# Antibody mutations at the surface of a DUF2622 protein

The target is a small DUF2622 domain-containing protein from Enterobacterales, and the binder is an antibody Fv, the paired variable domains of a heavy and a light chain.

Target sequence: MSTFIVRVELHDAEPEDYDELHDKMESAGYQRQIIADSGKNYQLPDAEYIRYPATGMSTADIGSEVYKIADSVKSNPGVLVTEAASIEVLGLRPPKK

Starting design: VH: QVQLQQSGPRLVRPSQTLSLTCAISGDSVSSRGAAWSWIRQSPSRGLEWLGRTYLLSKWYNDYAVSVKSRITVNPDTSRNQFTLQLNSVTPEDTALYYCARSGNESGLSIAVLAYWGQGTLVTVSS VL: QSALTQPASVSGSPGQSITISCTGTSSDGIGPNRISWYQQHPDKAPKVLLYEVSNRPSGVSSRFSGSKSGNTASLTISGLQAEDQADYHCSSLTIDFGTVFGGGTKLTVL

Here is the predicted structure of the unmutated complex.
Amino acid sequence: MSTFIVRVELHDAEPEDYDELHDKMESAGYQRQIIADSGKNYQLPDAEYIRYPATGMSTADIGSEVYKIADSVKSNPGVLVTEAASIEVLGLRPPKK
Amino acid sequence: QVQLQQSGPRLVRPSQTLSLTCAISGDSVSSRGAAWSWIRQSPSRGLEWLGRTYLLSKWYNDYAVSVKSRITVNPDTSRNQFTLQLNSVTPEDTALYYCARSGNESGLSIAVLAYWGQGTLVTVSS
Amino acid sequence: QSALTQPASVSGSPGQSITISCTGTSSDGIGPNRISWYQQHPDKAPKVLLYEVSNRPSGVSSRFSGSKSGNTASLTISGLQAEDQADYHCSSLTIDFGTVFGGGTKLTVL
Repeated sequence: MSTFIVRVELHDAEPEDYDELHDKMESAGYQRQIIADSGKNYQLPDAEYIRYPATGMSTADIGSEVYKIADSVKSNPGVLVTEAASIEVLGLRPPKK
Repeated sequence: QVQLQQSGPRLVRPSQTLSLTCAISGDSVSSRGAAWSWIRQSPSRGLEWLGRTYLLSKWYNDYAVSVKSRITVNPDTSRNQFTLQLNSVTPEDTALYYCARSGNESGLSIAVLAYWGQGTLVTVSS
Repeated sequence: QSALTQPASVSGSPGQSITISCTGTSSDGIGPNRISWYQQHPDKAPKVLLYEVSNRPSGVSSRFSGSKSGNTASLTISGLQAEDQADYHCSSLTIDFGTVFGGGTKLTVL
């Protein structure tokens, strides 16, 4: 199972654009929270998402998908996709309810 | 566990509005990330997704282009149900109508229709 | 309108393996990895067999498997049984967060 970290930057965006982005990314199965090895849930830094596809997707596959989602919110977004070899979390807070 | 029960008329006259209701048990229509869809099926068109409603930071609706000008899908939180209204129907709207829930559970996206109602055959005829 | 193409029918004998294809462009979809498969028996609602190409929900037999090669997803049914006689539909998520279905494939078990 591969783990992908995605960062999205909307250019010239209003706060409402990021709200819509977060909702659309969630609808496509991208999470803003990470479950640590302890089973505890942590909020990812702003504008970061995590995805755990079951099948072999490449960073290009993820990037193309995320770019289309973000572009539908605000045109010409920046998208960075990393396939993680390992993940360390420090100083992250639990999700707000 | 999640169950969907459909209701509504089986005969609708041309130019009128087709209205169907899907009652939900085992879940809430306002559950974050769950999506509530209507799909229809006919011999000439096969399965055709019509639209959905769902709650995230706000209520969203997605509608198929083919019906976008005529369709409304609304949640009813007080009765824990959701409805379909399709305006200005013609005989081409004759079909078997289904409601469905897509899941936001691990591995299920908004488009994965995991729970289906029993179906309601609607005939549009004068 | 539909970007997903399935064969109209396939057939097989009990115990054989059969494969149903679903070929799409990416013009209206987010990507080919968003393919789901549904089984529909006569007079019944569709039932999800696979999602995201190959993921099997709880309660779906391991005889049903999925794969992808290029822009074509495949549903494979191994150890074919009489109860597998049904219609099979593929679907995908569109860029507007809608759902499209393929035309359906009728499987006949001989």

The site spans two target helices. One carries D23, E26, S27 and A28, and the other D61, E65, K68 and I69. Nearby lie R51, on a strand, and the loop residues Q31, T55 and M57.

Antibody residues are always marked heavy or light, and unmarked residues belong to the target. Numbering runs sequentially along each chain, without an antibody numbering scheme. All structures and effects on binding are computed rather than measured, reflecting how a structure prediction model judges the interface.

## Heavy R32→Y and light E52→D

Together, heavy R32→Y and light E52→D are predicted to weaken binding greatly. In the starting design, heavy R32 in CDR-H1 forms salt bridges with D23 and E26, while light E52 in CDR-L2 pairs with R51. Tyrosine lacks the positive charge, and aspartate may be too short to reach its partner. The variant cannot be placed reliably on the target, and either mutation could be responsible.

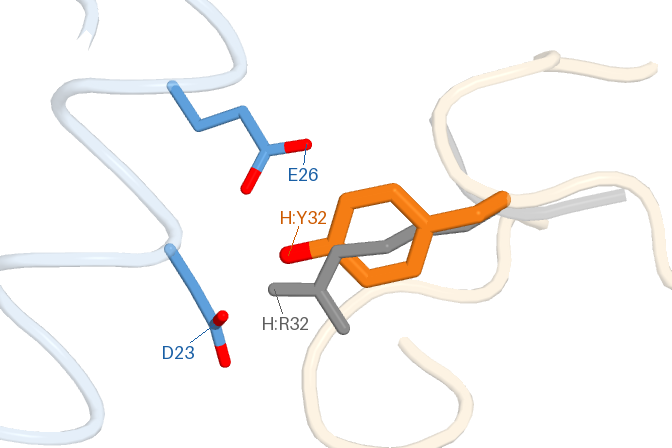
Heavy R32→Y near D23 and E26, laid onto the earlier pose, with the old side chain gray, the new one orange and target residues blue. Throughout, dashed lines are the polar contacts of just the one model drawn; the description keeps to bonds found in a majority of the models.

## Light G29→D and light E52→T

The calculation disfavors light G29→D combined with light E52→T. The backbone of light G29, in CDR-L1, originally hydrogen-bonds to K68. Replacing glycine may restrict that loop, and threonine cannot keep the salt bridge to R51. Both explanations are tentative, since the new pose is uncertain.

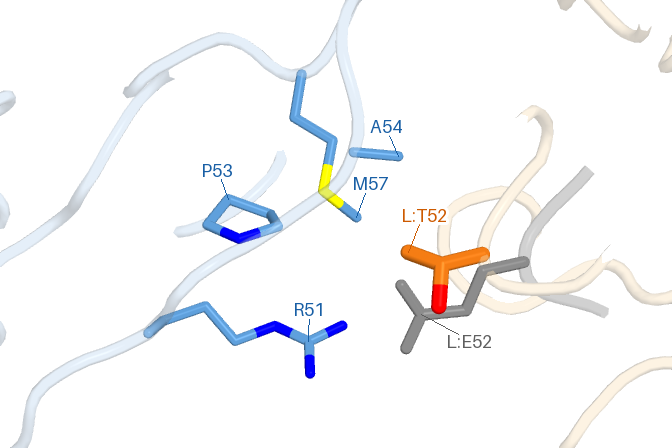
Light E52→T with target R51, P53, A54 and M57.

## Heavy S57→H

Heavy S57→H is expected to leave affinity about the same. This CDR-H2 serine hydrogen-bonds to D23 through both backbone and side chain. Histidine keeps those bonds and adds packing against D19 and D23, without evident benefit, so serine stays.

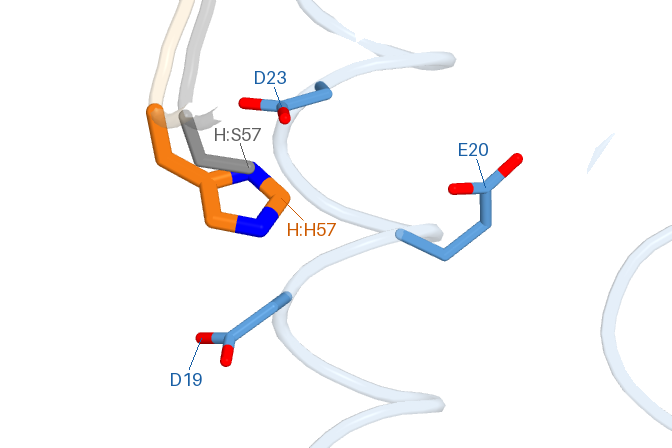
Heavy S57→H with target D19, E20 and D23.

## Heavy R32→G

On its own, heavy R32→G is expected to reduce affinity sharply. Glycine has no side chain to bridge D23 and E26, and no dependable pose emerges. The arginine probably anchors the antibody on this acidic patch, although added loop flexibility could also contribute here.

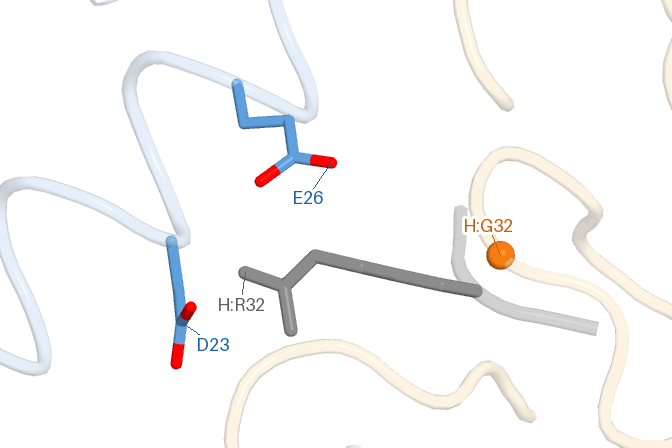
Heavy R32→G laid onto the earlier pose, beside target D23 and E26.

## Heavy I110→T and light S54→Q

The calculation is indifferent to heavy I110→T with light S54→Q. At heavy position 110 in CDR-H3, both residues rest against S27 and make a backbone-to-backbone hydrogen bond with it, a bond that needs no particular side chain. Light position 54 in CDR-L2 only grazes T55 either way. The starting design remains the best design so far.

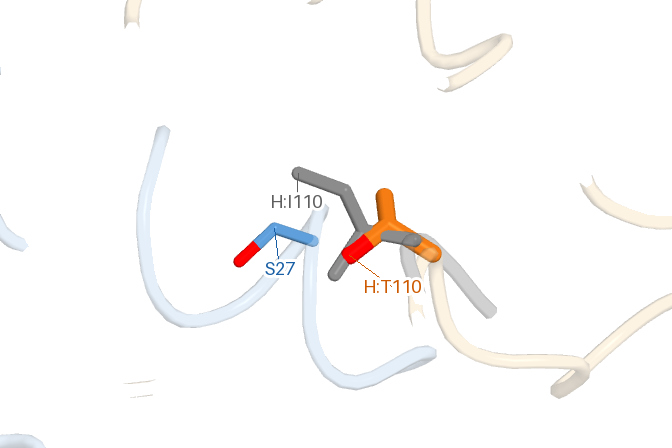
Heavy I110→T beside target S27.

## Heavy Y60→P and light E52→D

Pairing heavy Y60→P with light E52→D is expected to hurt badly. Heavy Y60 in CDR-H2 lies against D23 and hydrogen-bonds to it. Proline lacks the hydroxyl and may distort the backbone, while aspartate again shortens the partner of R51. The modelled pose is too uncertain to show new contacts, and the two effects cannot be separated.

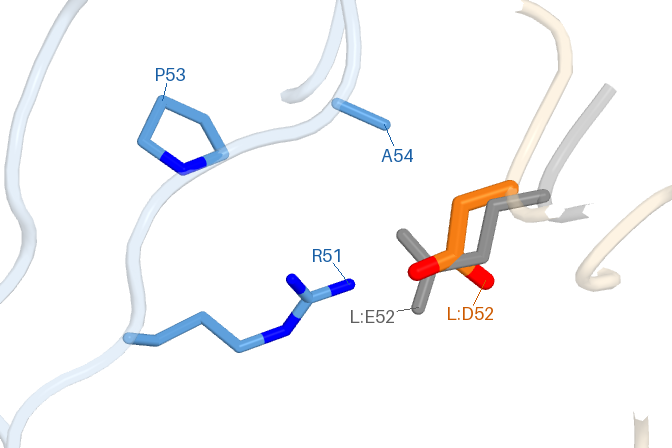
Light E52→D with target R51, P53 and A54.

## Light R34→L

Light R34→L is predicted to strengthen binding. The CDR-L1 arginine touches A28, hydrogen-bonds to its backbone and forms a salt bridge with E65, but it also sits near the positive R51. Leucine simply packs against E65, and elsewhere light K68 gains a salt bridge to D61. Relief of charge repulsion plausibly outweighs the lost bonds. This variant becomes the best design so far.

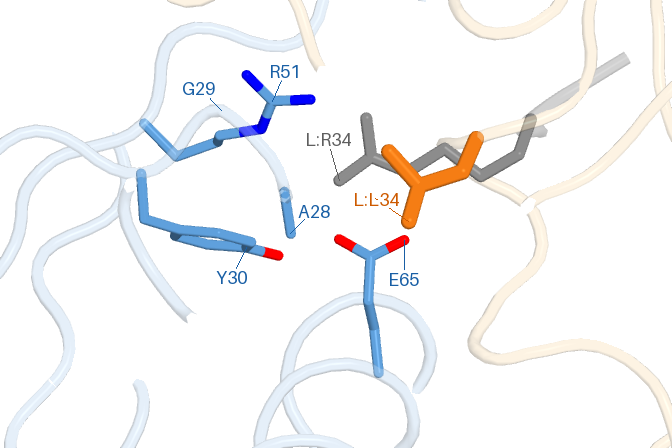
Light R34→L among target A28, G29, Y30, R51 and E65.

## Heavy Y60→K and light S54→Q

Added to that design, heavy Y60→K and light S54→Q are expected to reduce affinity. Lysine replaces the tyrosine's hydrogen bond to D23 with a salt bridge. Glutamine packs against A54 and hydrogen-bonds to T55, both of which serine only brushes. These contacts do not explain the loss. The glutamine was tolerated in an earlier pair, which casts suspicion on the lysine without isolating it. Neither is kept.

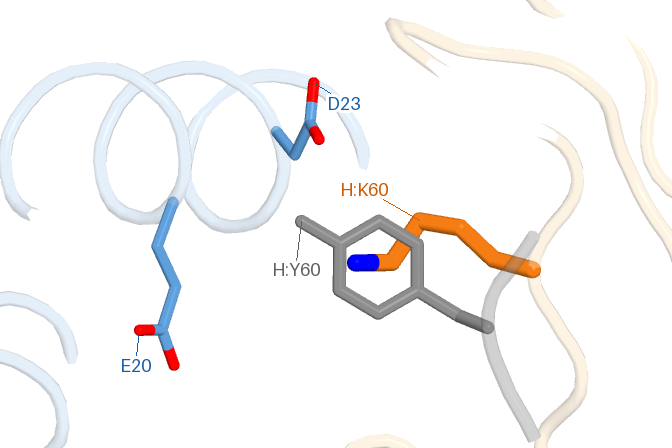
Heavy Y60→K beside target E20 and D23.

## Heavy S109→F

Heavy S109→F is disfavored by the calculation. The small CDR-H3 serine fits against A28. Phenylalanine reaches G29 as well, but the salt bridge between light K68 and D61 disappears. The bulky ring may shift the antibody at a spot with little spare room.

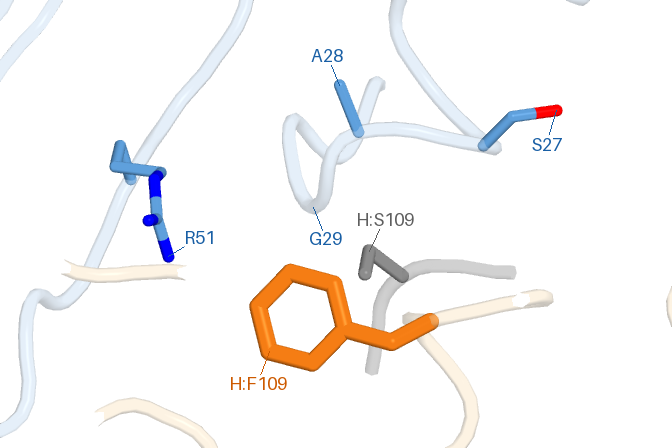
Heavy S109→F with target S27, A28, G29 and R51.

## Heavy N104→G and light G31→F

The combination of heavy N104→G and light G31→F is expected to help. Heavy position 104 in CDR-H3 has no stable target contact before or after. In CDR-L1, light G31 scarcely reaches E65, whereas phenylalanine lies against K68 and I69, whose hydrocarbon portions suit an aromatic ring. New hydrogen bonds also join heavy S106 to Q31 and light N33 to the D61 backbone.

The ring is the more visible explanation, but the new glycine could help by reshaping its loop. Both mutations are carried forward.

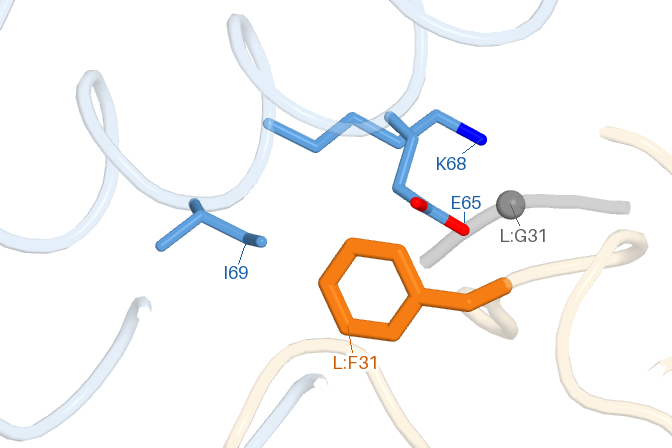
Light G31→F with target E65, K68 and I69.

## Light N33→Y

Light N33→Y is expected to enhance affinity. The CDR-L1 asparagine touches M57 and bonds to the D61 backbone. Tyrosine spreads across T55, M57 and D61 and hydrogen-bonds to D61, so it probably gains by covering more surface while still offering a polar group. Elsewhere, light S54 gains a hydrogen bond to T55, and light F97 reaches A28. The tyrosine joins the best design so far.

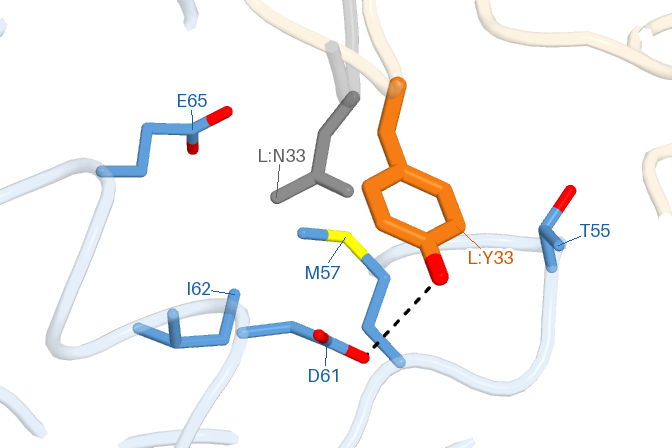
Light N33→Y among target T55, M57, D61, I62 and E65.

## Light F31→K

With light F31→K, binding is predicted to weaken greatly. The phenylalanine now rests on E65 and I69, while lysine lies against target K68, bringing two positive charges together. Light Y33 loses its T55 contact and its bond to D61, and light F97 leaves A28. New packing on E65 and a restored bridge from light K68 to D61 do not compensate. Repulsion and lost hydrophobic contact are the likely causes, and phenylalanine stays.

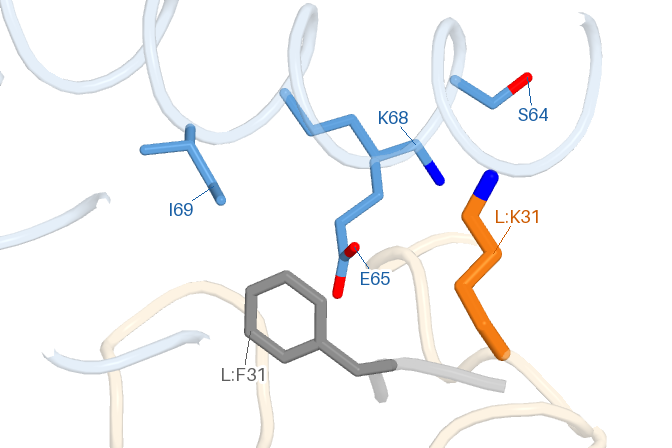
Light F31→K with target S64, E65, K68 and I69.

## Heavy L56→K and heavy S106→Q

Heavy L56→K with heavy S106→Q leaves predicted binding essentially unchanged. The CDR-H2 leucine contacts D23 and E26. Lysine contacts D23 and S27 and forms a salt bridge with E26, but heavy R32 loses its own bridge to E26, suggesting an exchange of partners with little net gain. In CDR-H3, glutamine touches Q31 and Q33 and trades the serine's hydrogen bond to Q31 for one to Q33. Neither mutation is retained.

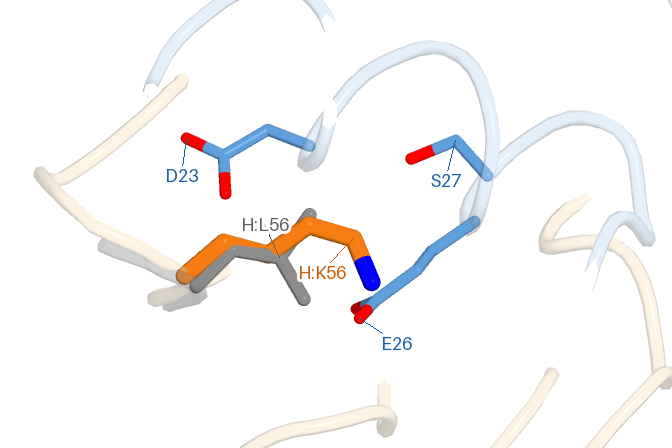
Heavy L56→K beside target D23, E26 and S27.

## Light L34→Y and light V53→Y

Light L34→Y plus light V53→Y is expected neither to help nor to hurt. The leucine by now rests on A28. Its replacement packs against A28 and E65 and hydrogen-bonds to R51, E65 and the A28 backbone. In CDR-L2, the other tyrosine exchanges valine's packing on T55 for a bond to that residue's backbone. Light Y33 and light S54 lose contacts with T55, which may cancel the gains, and the pair is set aside.

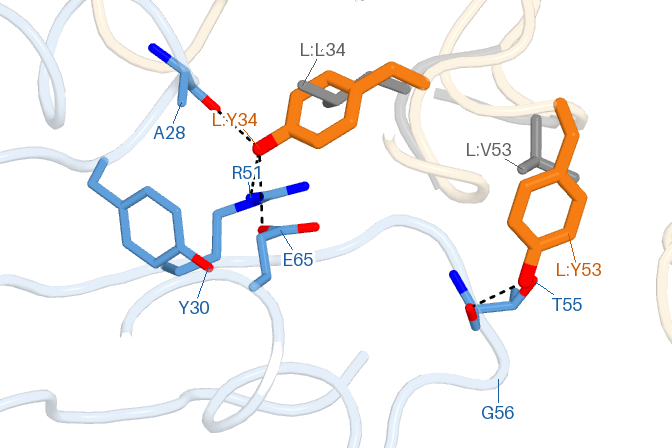
Light L34→Y and light V53→Y with target A28, Y30, R51, T55, G56 and E65.

## Heavy S106→D and heavy L108→I

The CDR-H3 mutations heavy S106→D and heavy L108→I make little difference to expected affinity. Aspartate touches Q31 without the serine's hydrogen bond, hinting that this bond is dispensable. Leucine and isoleucine alike only skim E26 and G29. The best design so far is unchanged.

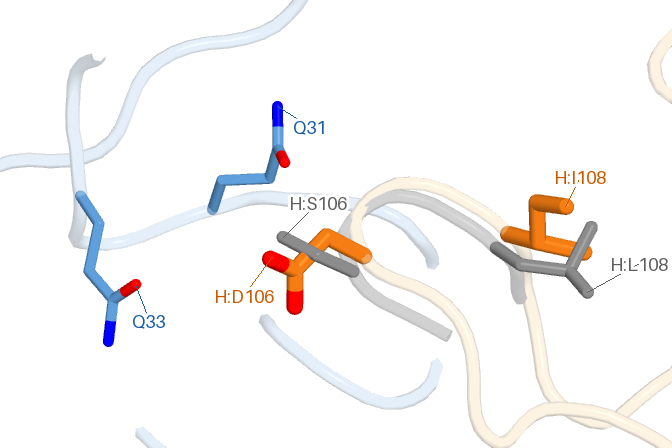
Heavy S106→D and heavy L108→I with target Q31 and Q33.

## The resulting design

The best design overall carries heavy N104→G, light G31→F, light N33→Y and light R34→L. The calculation favors it strongly over the start and models its interface with confidence.

Final design: VH: QVQLQQSGPRLVRPSQTLSLTCAISGDSVSSRGAAWSWIRQSPSRGLEWLGRTYLLSKWYNDYAVSVKSRITVNPDTSRNQFTLQLNSVTPEDTALYYCARSGGESGLSIAVLAYWGQGTLVTVSS VL: QSALTQPASVSGSPGQSITISCTGTSSDGIFPYLISWYQQHPDKAPKVLLYEVSNRPSGVSSRFSGSKSGNTASLTISGLQAEDQADYHCSSLTIDFGTVFGGGTKLTVL

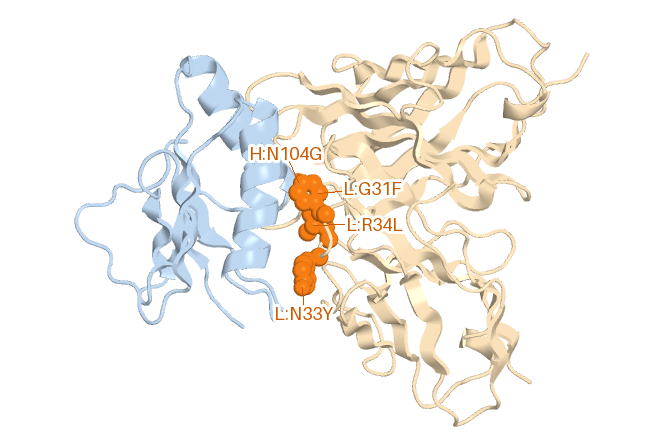
The whole final complex, with the target pale blue, the antibody pale orange and side chains that differ from the start as orange spheres.

## What this target wants from a binder

At the acidic D23 and E26 patch, the predictions favor arginine at heavy position 32, supported by hydrogen bonds from heavy Y60 and from serine or histidine at heavy position 57. Near S27 and A28, they favor the small heavy S109 over a bulky ring, alongside the backbone bond of heavy I110. In CDR-L3, light F97 spans both helices and light I95 meets K68, though neither is varied.

In CDR-L1, the predictions favor uncharged packing: a hydrophobic ring at light position 31 against I69, tyrosine at light position 33 across T55, M57 and D61, and a neutral residue such as leucine at light position 34. Keeping light E52 opposite R51 looks prudent, although it is never mutated alone.

The calculation argues against removing heavy R32 or placing positive side chains beside target R51 or K68, even with the acidic E65 nearby. Extra contacts alone do not assure better predicted binding, particularly when they displace existing ones.